Mutations in a Minibinder against a YlxR Family Protein from Chloroflexota

The target is a YlxR family protein from Chloroflexota, and the binder is a 64-residue minibinder.

Target sequence: MRGNHVPLRTCVACHTKGAQRDFVRITRRANSEFAAGTSREVGGRGAYLCRQMECFETAIERGSLERSLKGSGTKDSQADLLAWASTEFTSPSGV

Starting binder sequence: QEIRRIAIRLVRRLIRILRRRKNVKTISFFIRIRHRNKNYAIYVRVRREGGGLEIRAFIIILDQ

Predicted starting complex, target first:
Amino acid sequence: MRGNHVPLRTCVACHTKGAQRDFVRITRRANSEFAAGTSREVGGRGAYLCRQMECFETAIERGSLERSLKGSGTKDSQADLLAWASTEFTSPSGV
Amino acid sequence: QEIRRIAIRLVRRLIRILRRRKNVKTISFFIRIRHRNKNYAIYVRVRREGGGLEIRAFIIILDQ
Repeated sequence: MRGNHVPLRTCVACHTKGAQRDFVRITRRANSEFAAGTSREVGGRGAYLCRQMECFETAIERGSLERSLKGSGTKDSQADLLAWASTEFTSPSGV
Repeated sequence: QEIRRIAIRLVRRLIRILRRRKNVKTISFFIRIRHRNKNYAIYVRVRREGGGLEIRAFIIILDQ
């Protein structure tokens, strides 16, 4: 009961709702880079994606991160997100 | 266009790998490439779905 307070988040790609820990949090850094990571102490807006490759693909394709984060991300950082997600979610060995 | 042709070759390679490895459902490949003085990132993915293959290909132009 106590300590089971879990923030609810919505995937910006597929709109699935769930516990925050079930998502990857994406932020837009001051240098306009999109960055993936677990909880950061940097304040500001976060966008959430399911832990699956399809949601990252959709978000990059449709500009979902830019809408949610209220700003563009560099093309290099978008490519890095795809690369990172592909090693996490789509290979047989986890790469 | 030449960069699109590269992406198609990558997809074909992934399909060949999937045909050989029946226990694999999804395979992807990511590469950064320089072509005609422009930098690109190419992401391709092939997934078994419903008795067929779902294919995704992204080409990101990095120089802007």

All structures and all effects on binding described here were computed with a structure prediction model, not measured.

1. The first mutant combined Ser28 to Glu, in strand 1, with Gln64 to Glu, in the C-terminal loop, and its predicted affinity decreased greatly. In the starting design, binder Ser28 hydrogen-bonded to target Thr90, while Gln64 only brushed target Lys75. The mutant could not be placed reliably on the target, so its new contacts cannot be read. Glu is larger than Ser and charged, which may suit the spot beside Thr90 poorly, but the two mutations were not separated. The starting design remained the current lead.

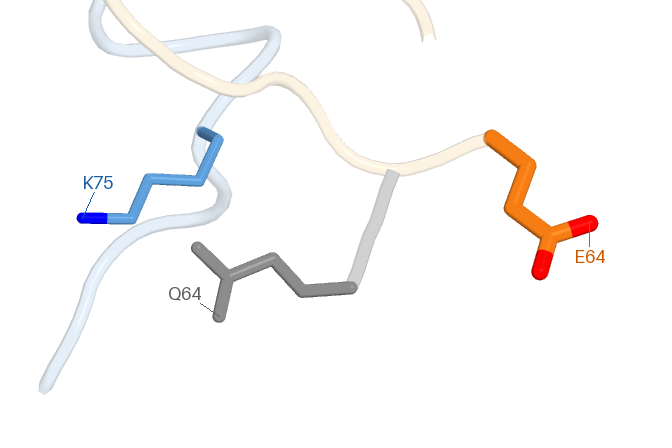
Gln64 to Glu near target Lys75, with the old side chain gray, the new one orange and the target blue, the mutant laid onto the earlier design's pose. The close-ups each come from a single predicted structure, whose polar contacts are dashed; a bond that most other predictions lack is treated as absent in the text.

2. Phe30 to Trp, in strand 1, and Phe58 to Arg, in strand 3, were predicted to destabilize the complex severely. Binder Phe30 had packed on target Ala79 and Ala83, and Phe58 on target Glu57 and Glu61. No dependable placement emerged for the mutant. One possible reason is that Arg put a charged side chain where a nonpolar aromatic one had packed; the share due to Trp30 is unknown. The current lead was unchanged.

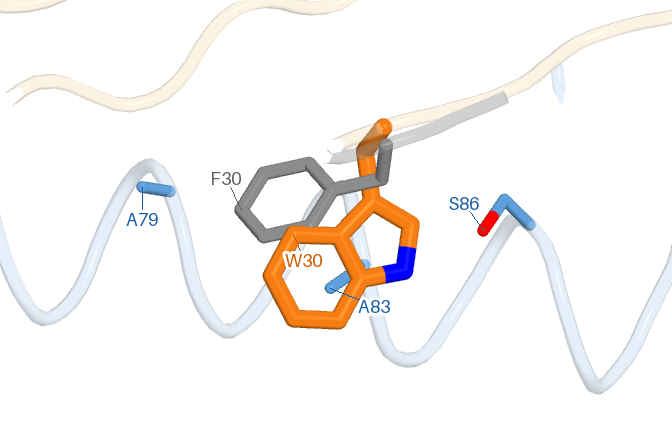
Phe30 to Trp, shown with target Ala79, Ala83 and Ser86.

3. The mutant carrying Phe58 to Leu, in strand 3, and Leu62 to Phe, in the C-terminal loop, was inferior by the score to the current lead, which was kept. Yet the modelled contacts grew. Leu58 still packed on target Glu57 and Glu61 and added Leu82, while Phe62 kept Lys75 and Asp76 and added Ala79. The contacts therefore do not explain the predicted loss, and neither mutation can be blamed alone.

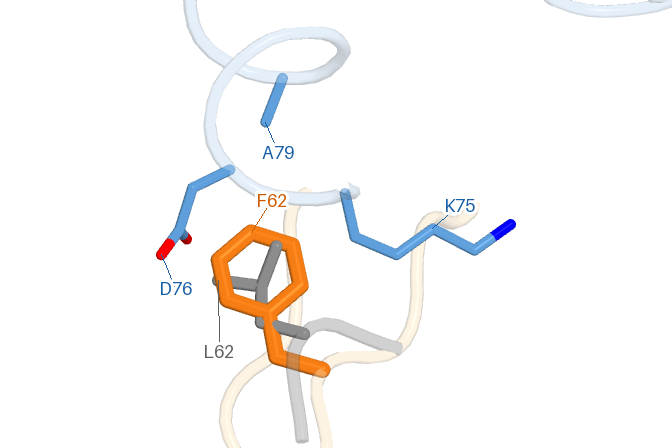
Leu62 to Phe, shown with target Lys75, Asp76 and Ala79.

4. Tyr43 to Trp and Arg45 to Glu, both in strand 2, were predicted to diminish binding drastically. Binder Tyr43 had packed on target Met53, Glu57 and Ser86 and hydrogen-bonded to Glu57; Arg45 had packed on the same Glu57 and formed a salt bridge with it. The mutant's position on the target was too uncertain to interpret. Glu45 would probably have swapped attraction to Glu57 for repulsion, although Trp43 may also have contributed. The starting design still led.

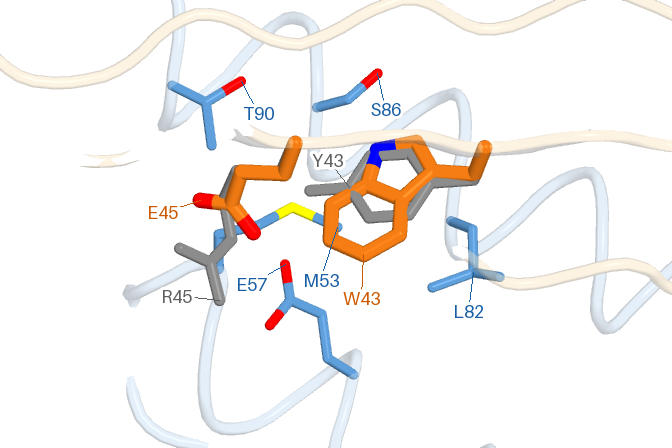
Tyr43 to Trp and Arg45 to Glu, laid onto the earlier design's pose, with target Met53, Glu57, Leu82, Ser86 and Thr90.

5. With Arg45 to Asn, in strand 2, and Gln64 to Trp, in the C-terminal loop, the modelled interaction became far weaker. Asn is uncharged, so it could not replace the salt bridge between binder Arg45 and target Glu57, a likely part of the loss. Gln64 had made only slight contact with target Lys75, and what Trp64 did is unclear because the model did not settle on a trustworthy arrangement. The current lead was retained.

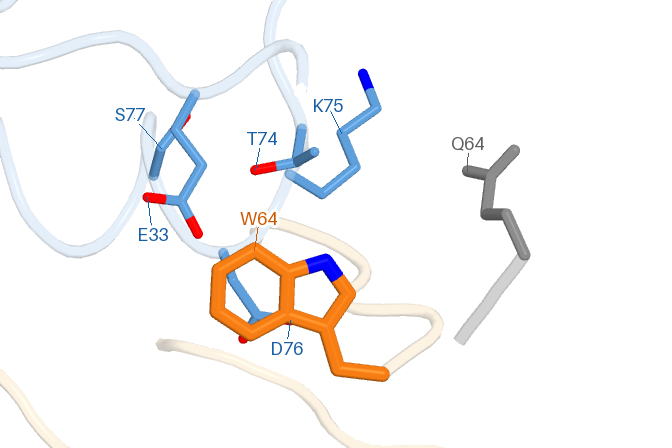
Gln64 to Trp, laid onto the earlier design's pose, with target Glu33, Thr74, Lys75, Asp76 and Ser77.

6. Arg32 to Gln, in strand 1, and Arg47 to Met, in strand 2, gave a mutant with lower predicted affinity than the current lead, which stood. Here the new contacts could be read. Binder Arg32 had bridged target Asp76 and Asp80, but Gln32 only grazed Asp80; Arg47 had bridged target Glu54, but Met47 scarcely met it. Elsewhere, Leu62 lost its packing on Lys75, while the backbone of binder Asp63 gained a hydrogen bond to Asp76. Losing two positive charges opposite acidic residues probably outweighed that gain.

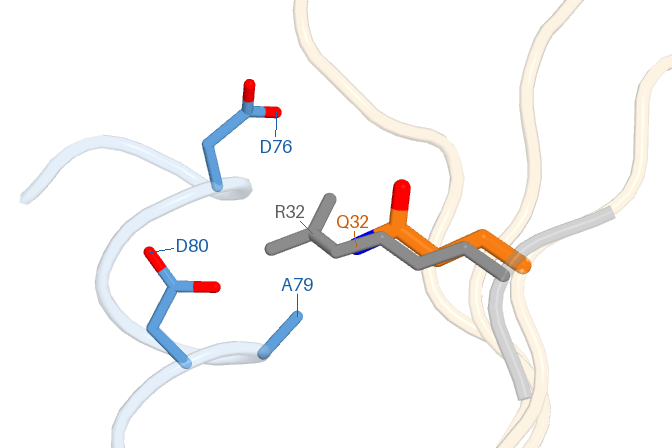
Arg32 to Gln, shown with target Asp76, Ala79 and Asp80.

7. Val24 to Leu, in the loop before strand 1, and Tyr43 to Met, in strand 2, were predicted to destabilize the complex strongly, and the lead did not change. Val24 had no steady contact with the target, whereas Tyr43 had both packed and hydrogen-bonded there. Met has neither the aromatic ring nor the hydroxyl of Tyr, which may account for part of the loss. The mutant's own contacts were not reliably modelled.

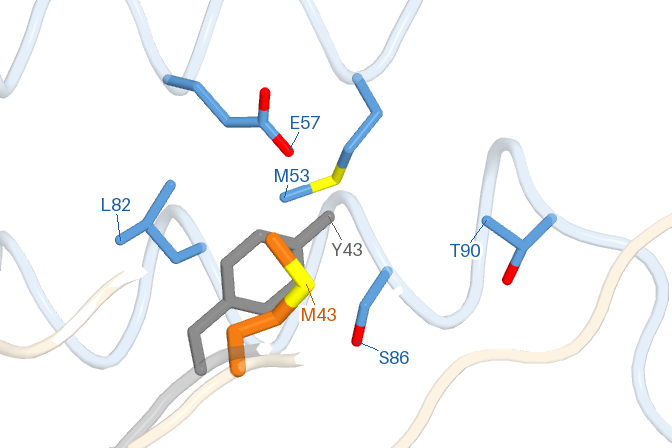
Tyr43 to Met, shown with target Met53, Glu57, Leu82, Ser86 and Thr90.

8. Predicted affinity dropped sharply when Thr26 to Ser, in strand 1, was joined with Ile60 to Gly, in strand 3. Binder Thr26 had lightly touched target Thr90 and Ser91, and Ile60 had packed on target Lys75 and Ala79. Gly has no side chain with which to pack, a plausible cause, though the effect of Ser26 was not isolated. The complex was modelled without confidence, and the starting design stayed in place.

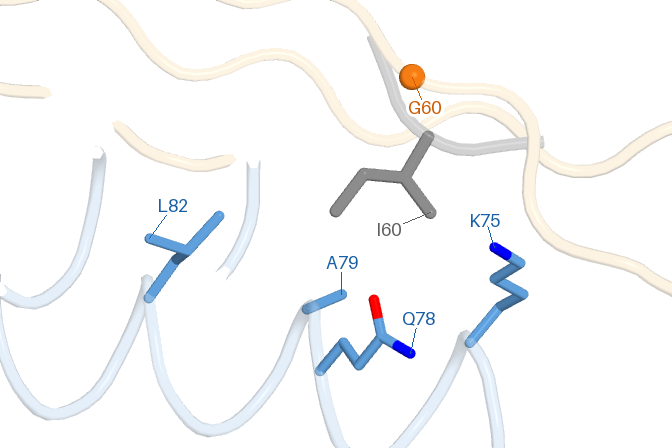
Ile60 to Gly, shown with target Lys75, Gln78, Ala79 and Leu82.

9. The mutant with Tyr43 to Phe, in strand 2, and Leu62 to Glu, in the C-terminal loop, was far inferior by the score. Phe keeps the ring of Tyr43 but lacks its hydroxyl, so the hydrogen bond to target Glu57 could not be kept. Leu62 had packed on target Lys75 and Asp76, and Glu replaced that nonpolar side chain with a charged one. Either change may have hurt; with no firm placement, the model cannot apportion the loss. The current lead was kept.

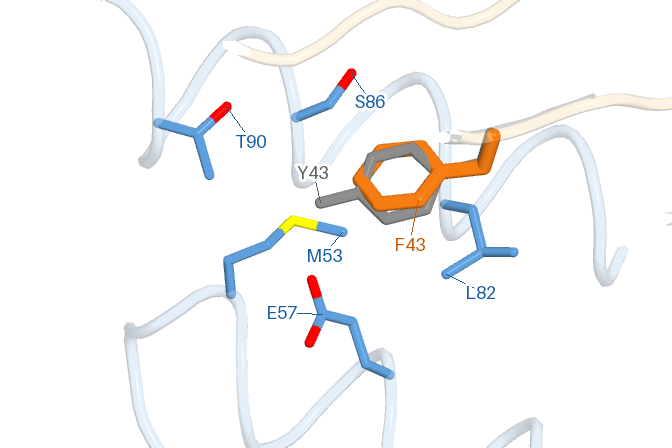
Tyr43 to Phe, laid onto the earlier design's pose, with target Met53, Glu57, Leu82, Ser86 and Thr90.

10. Phe30 to Trp, in strand 1, and Ile60 to Val, in strand 3, were together predicted to weaken binding greatly, leaving the lead as it was. Both original side chains had packed on target Ala79, with Phe30 also on Ala83 and Ile60 also on Lys75. Trp is larger than Phe and Val smaller than Ile, so a poorer fit is possible, but no confident contacts were available to test this.

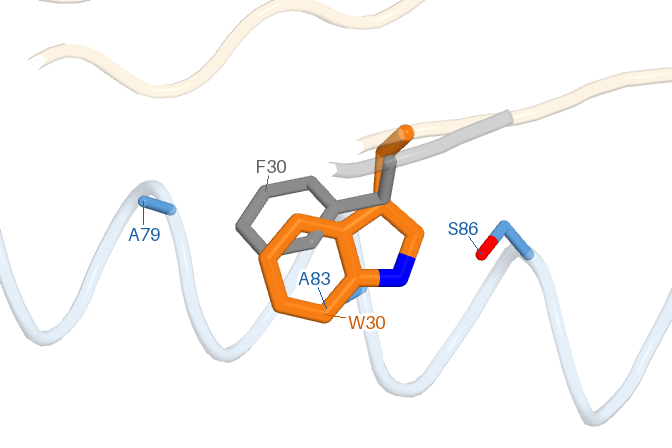
Phe30 to Trp alongside target Ala79, Ala83 and Ser86.

11. Val24 to Ile, in the loop before strand 1, and Ser28 to Glu, in strand 1, caused a large decrease in predicted affinity. Val24 had made no steady contact with the target, while Ser28 had hydrogen-bonded to target Thr90. As in the first mutant, the bulk and charge of Glu28 may be at fault, but again it had a partner and the placement was unreliable. The starting design remained the current lead.

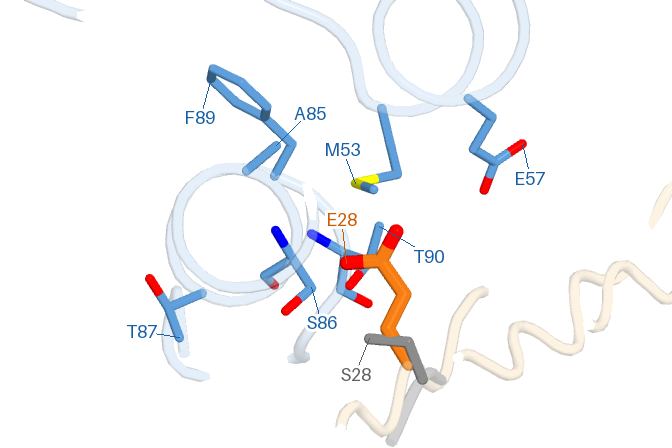
Ser28 to Glu, laid onto the earlier design's pose, with target Met53, Glu57, Ala85, Ser86, Thr87, Phe89 and Thr90.

12. Phe30 to Trp, in strand 1, with Arg56 to His, in strand 3, was predicted to be heavily destabilizing, so the lead was not replaced. Binder Arg56 had formed a salt bridge with target Glu61. His usually carries less positive charge than Arg, so a weaker attraction is one likely factor. Trp30 had now appeared in three strongly weakened mutants, but never alone, and the model again gave no clear view of its contacts.

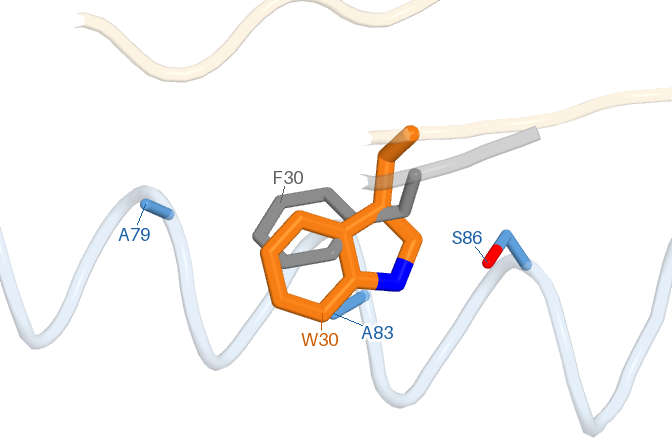
Phe30 to Trp facing target Ala79, Ala83 and Ser86.

13. Ile17 to Arg, in helix 1, and Ser28 to Ala, in strand 1, were predicted to boost binding, and this mutant became the current lead. Position 17 had no steady contact with the target before or after the change. At position 28, the hydrogen bond to target Thr90 was replaced by packing of Ala28 on that same residue. A small nonpolar side chain may suit this spot, but the contacts do not show how much each mutation contributed.

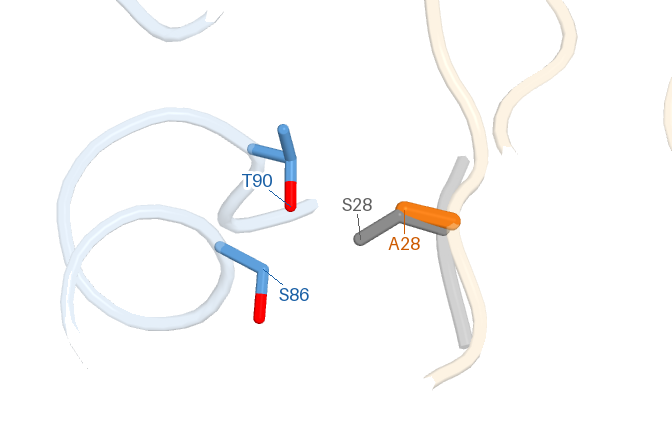
Ser28 to Ala, shown with target Ser86 and Thr90.

14. Starting from that new lead, Ala28 to Met, in strand 1, and Leu62 to Asn, in the C-terminal loop, greatly reduced predicted affinity. Ala28 had packed on target Thr90, and Leu62 on target Lys75 and Asp76. Met is much larger than Ala, and Asn is polar where Leu was nonpolar; either could have disturbed the fit. The mutant had no credible modelled placement, so the lead with Arg17 and Ala28 was kept.

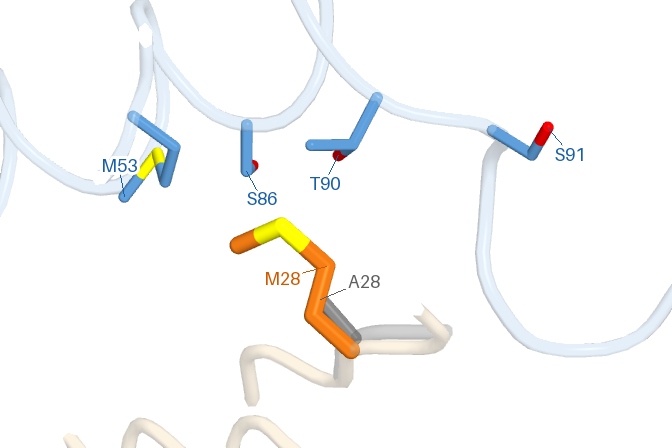
Ala28 to Met, shown with target Met53, Ser86, Thr90 and Ser91.

15. Asn23 to Gln, in the loop before strand 1, and Leu62 to Ile, in the C-terminal loop, made the modelled interaction much weaker. Residue 23 had no steady target contact in either form, while Ile62 only skimmed target Lys75 and Asp76, where Leu62 had packed. The binder also shifted. Phe30 and Tyr43 gained packing on target Leu82, and Arg56 gained a hydrogen bond to target Thr58, but Ala28 lost Thr90 and Arg32 lost its salt bridges with Asp76 and Asp80. Those lost charge pairs probably mattered. The current lead was unchanged.

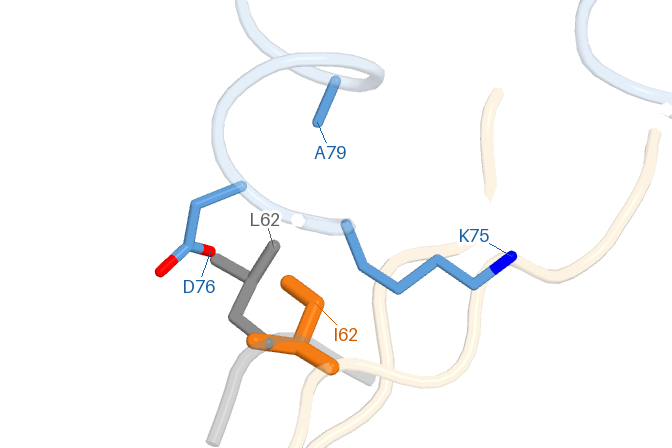
Leu62 to Ile, shown with target Lys75, Asp76 and Ala79.

16. Arg47 to Lys, in strand 2, and Phe58 to Ile, in strand 3, gave a mutant superior by the score, and it replaced the current lead. Lys47 kept the salt bridge with target Glu54, as expected from its positive charge. Ile58 kept the packing on target Glu57 and Glu61 and added Leu82. Leu58 had also reached Leu82 in a weaker mutant, so that contact alone does not explain the predicted gain, and the two mutations were not tested apart.

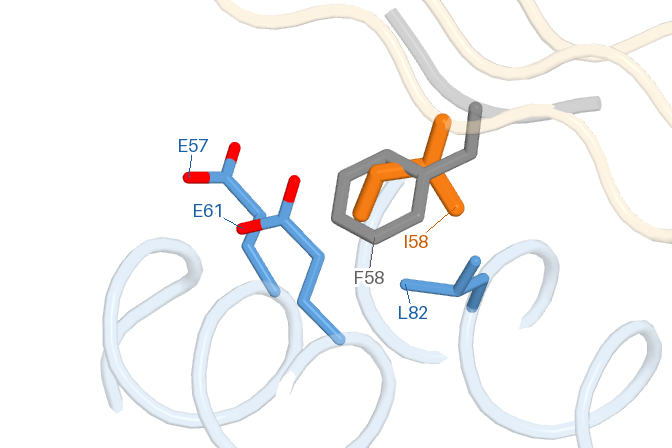
Phe58 to Ile, shown with target Glu57, Glu61 and Leu82.

The overall best design was this mutant, with Arg17, Ala28, Lys47 and Ile58. It was predicted to bind far better than the starting design.

Final binder sequence: QEIRRIAIRLVRRLIRRLRRRKNVKTIAFFIRIRHRNKNYAIYVRVKREGGGLEIRAIIIILDQ

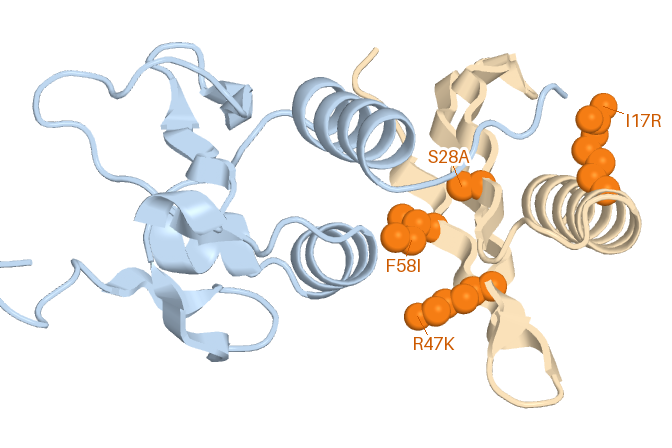
The whole final complex, with the target pale blue, the binder pale orange and the side chains that differ from the start as orange spheres.

What this target wants from a binder, according to the predictions, is first a set of positive charges facing its acidic helices. In the final model, binder Arg32 pairs with target Asp76 and Asp80, Arg45 with Glu57, Lys47 with Glu54, and Arg56 with Glu57 and Glu61. Every mutant that removed or reduced one of these charges was predicted to be weaker, though always alongside a second mutation. At position 47, Lys served within an improved mutant, while Met did not.

Between these charges, the predictions favor nonpolar packing. Phe30 and Ile60 meet target Ala79, and Ile58 meets Leu82; Trp30, Gly60, Val60 and Arg58 all appeared in much weaker mutants. Leu62 is best left alone, since Phe, Glu, Asn and Ile there all accompanied losses. Tyr43 both packs and hydrogen-bonds to Glu57, and none of Trp, Met or Phe was a successful substitute in the pairs tested.

Near target Thr90, a small side chain at position 28 is favored: Ala was part of an improvement, while Glu and Met were not. In the final model, Arg17 also hydrogen-bonds to the backbone of target Ser93, a contact absent when Arg17 was introduced, so its value remains uncertain. The predictions advise most clearly against negative or neutral side chains opposite the target's acidic residues, and against bulk beside Thr90.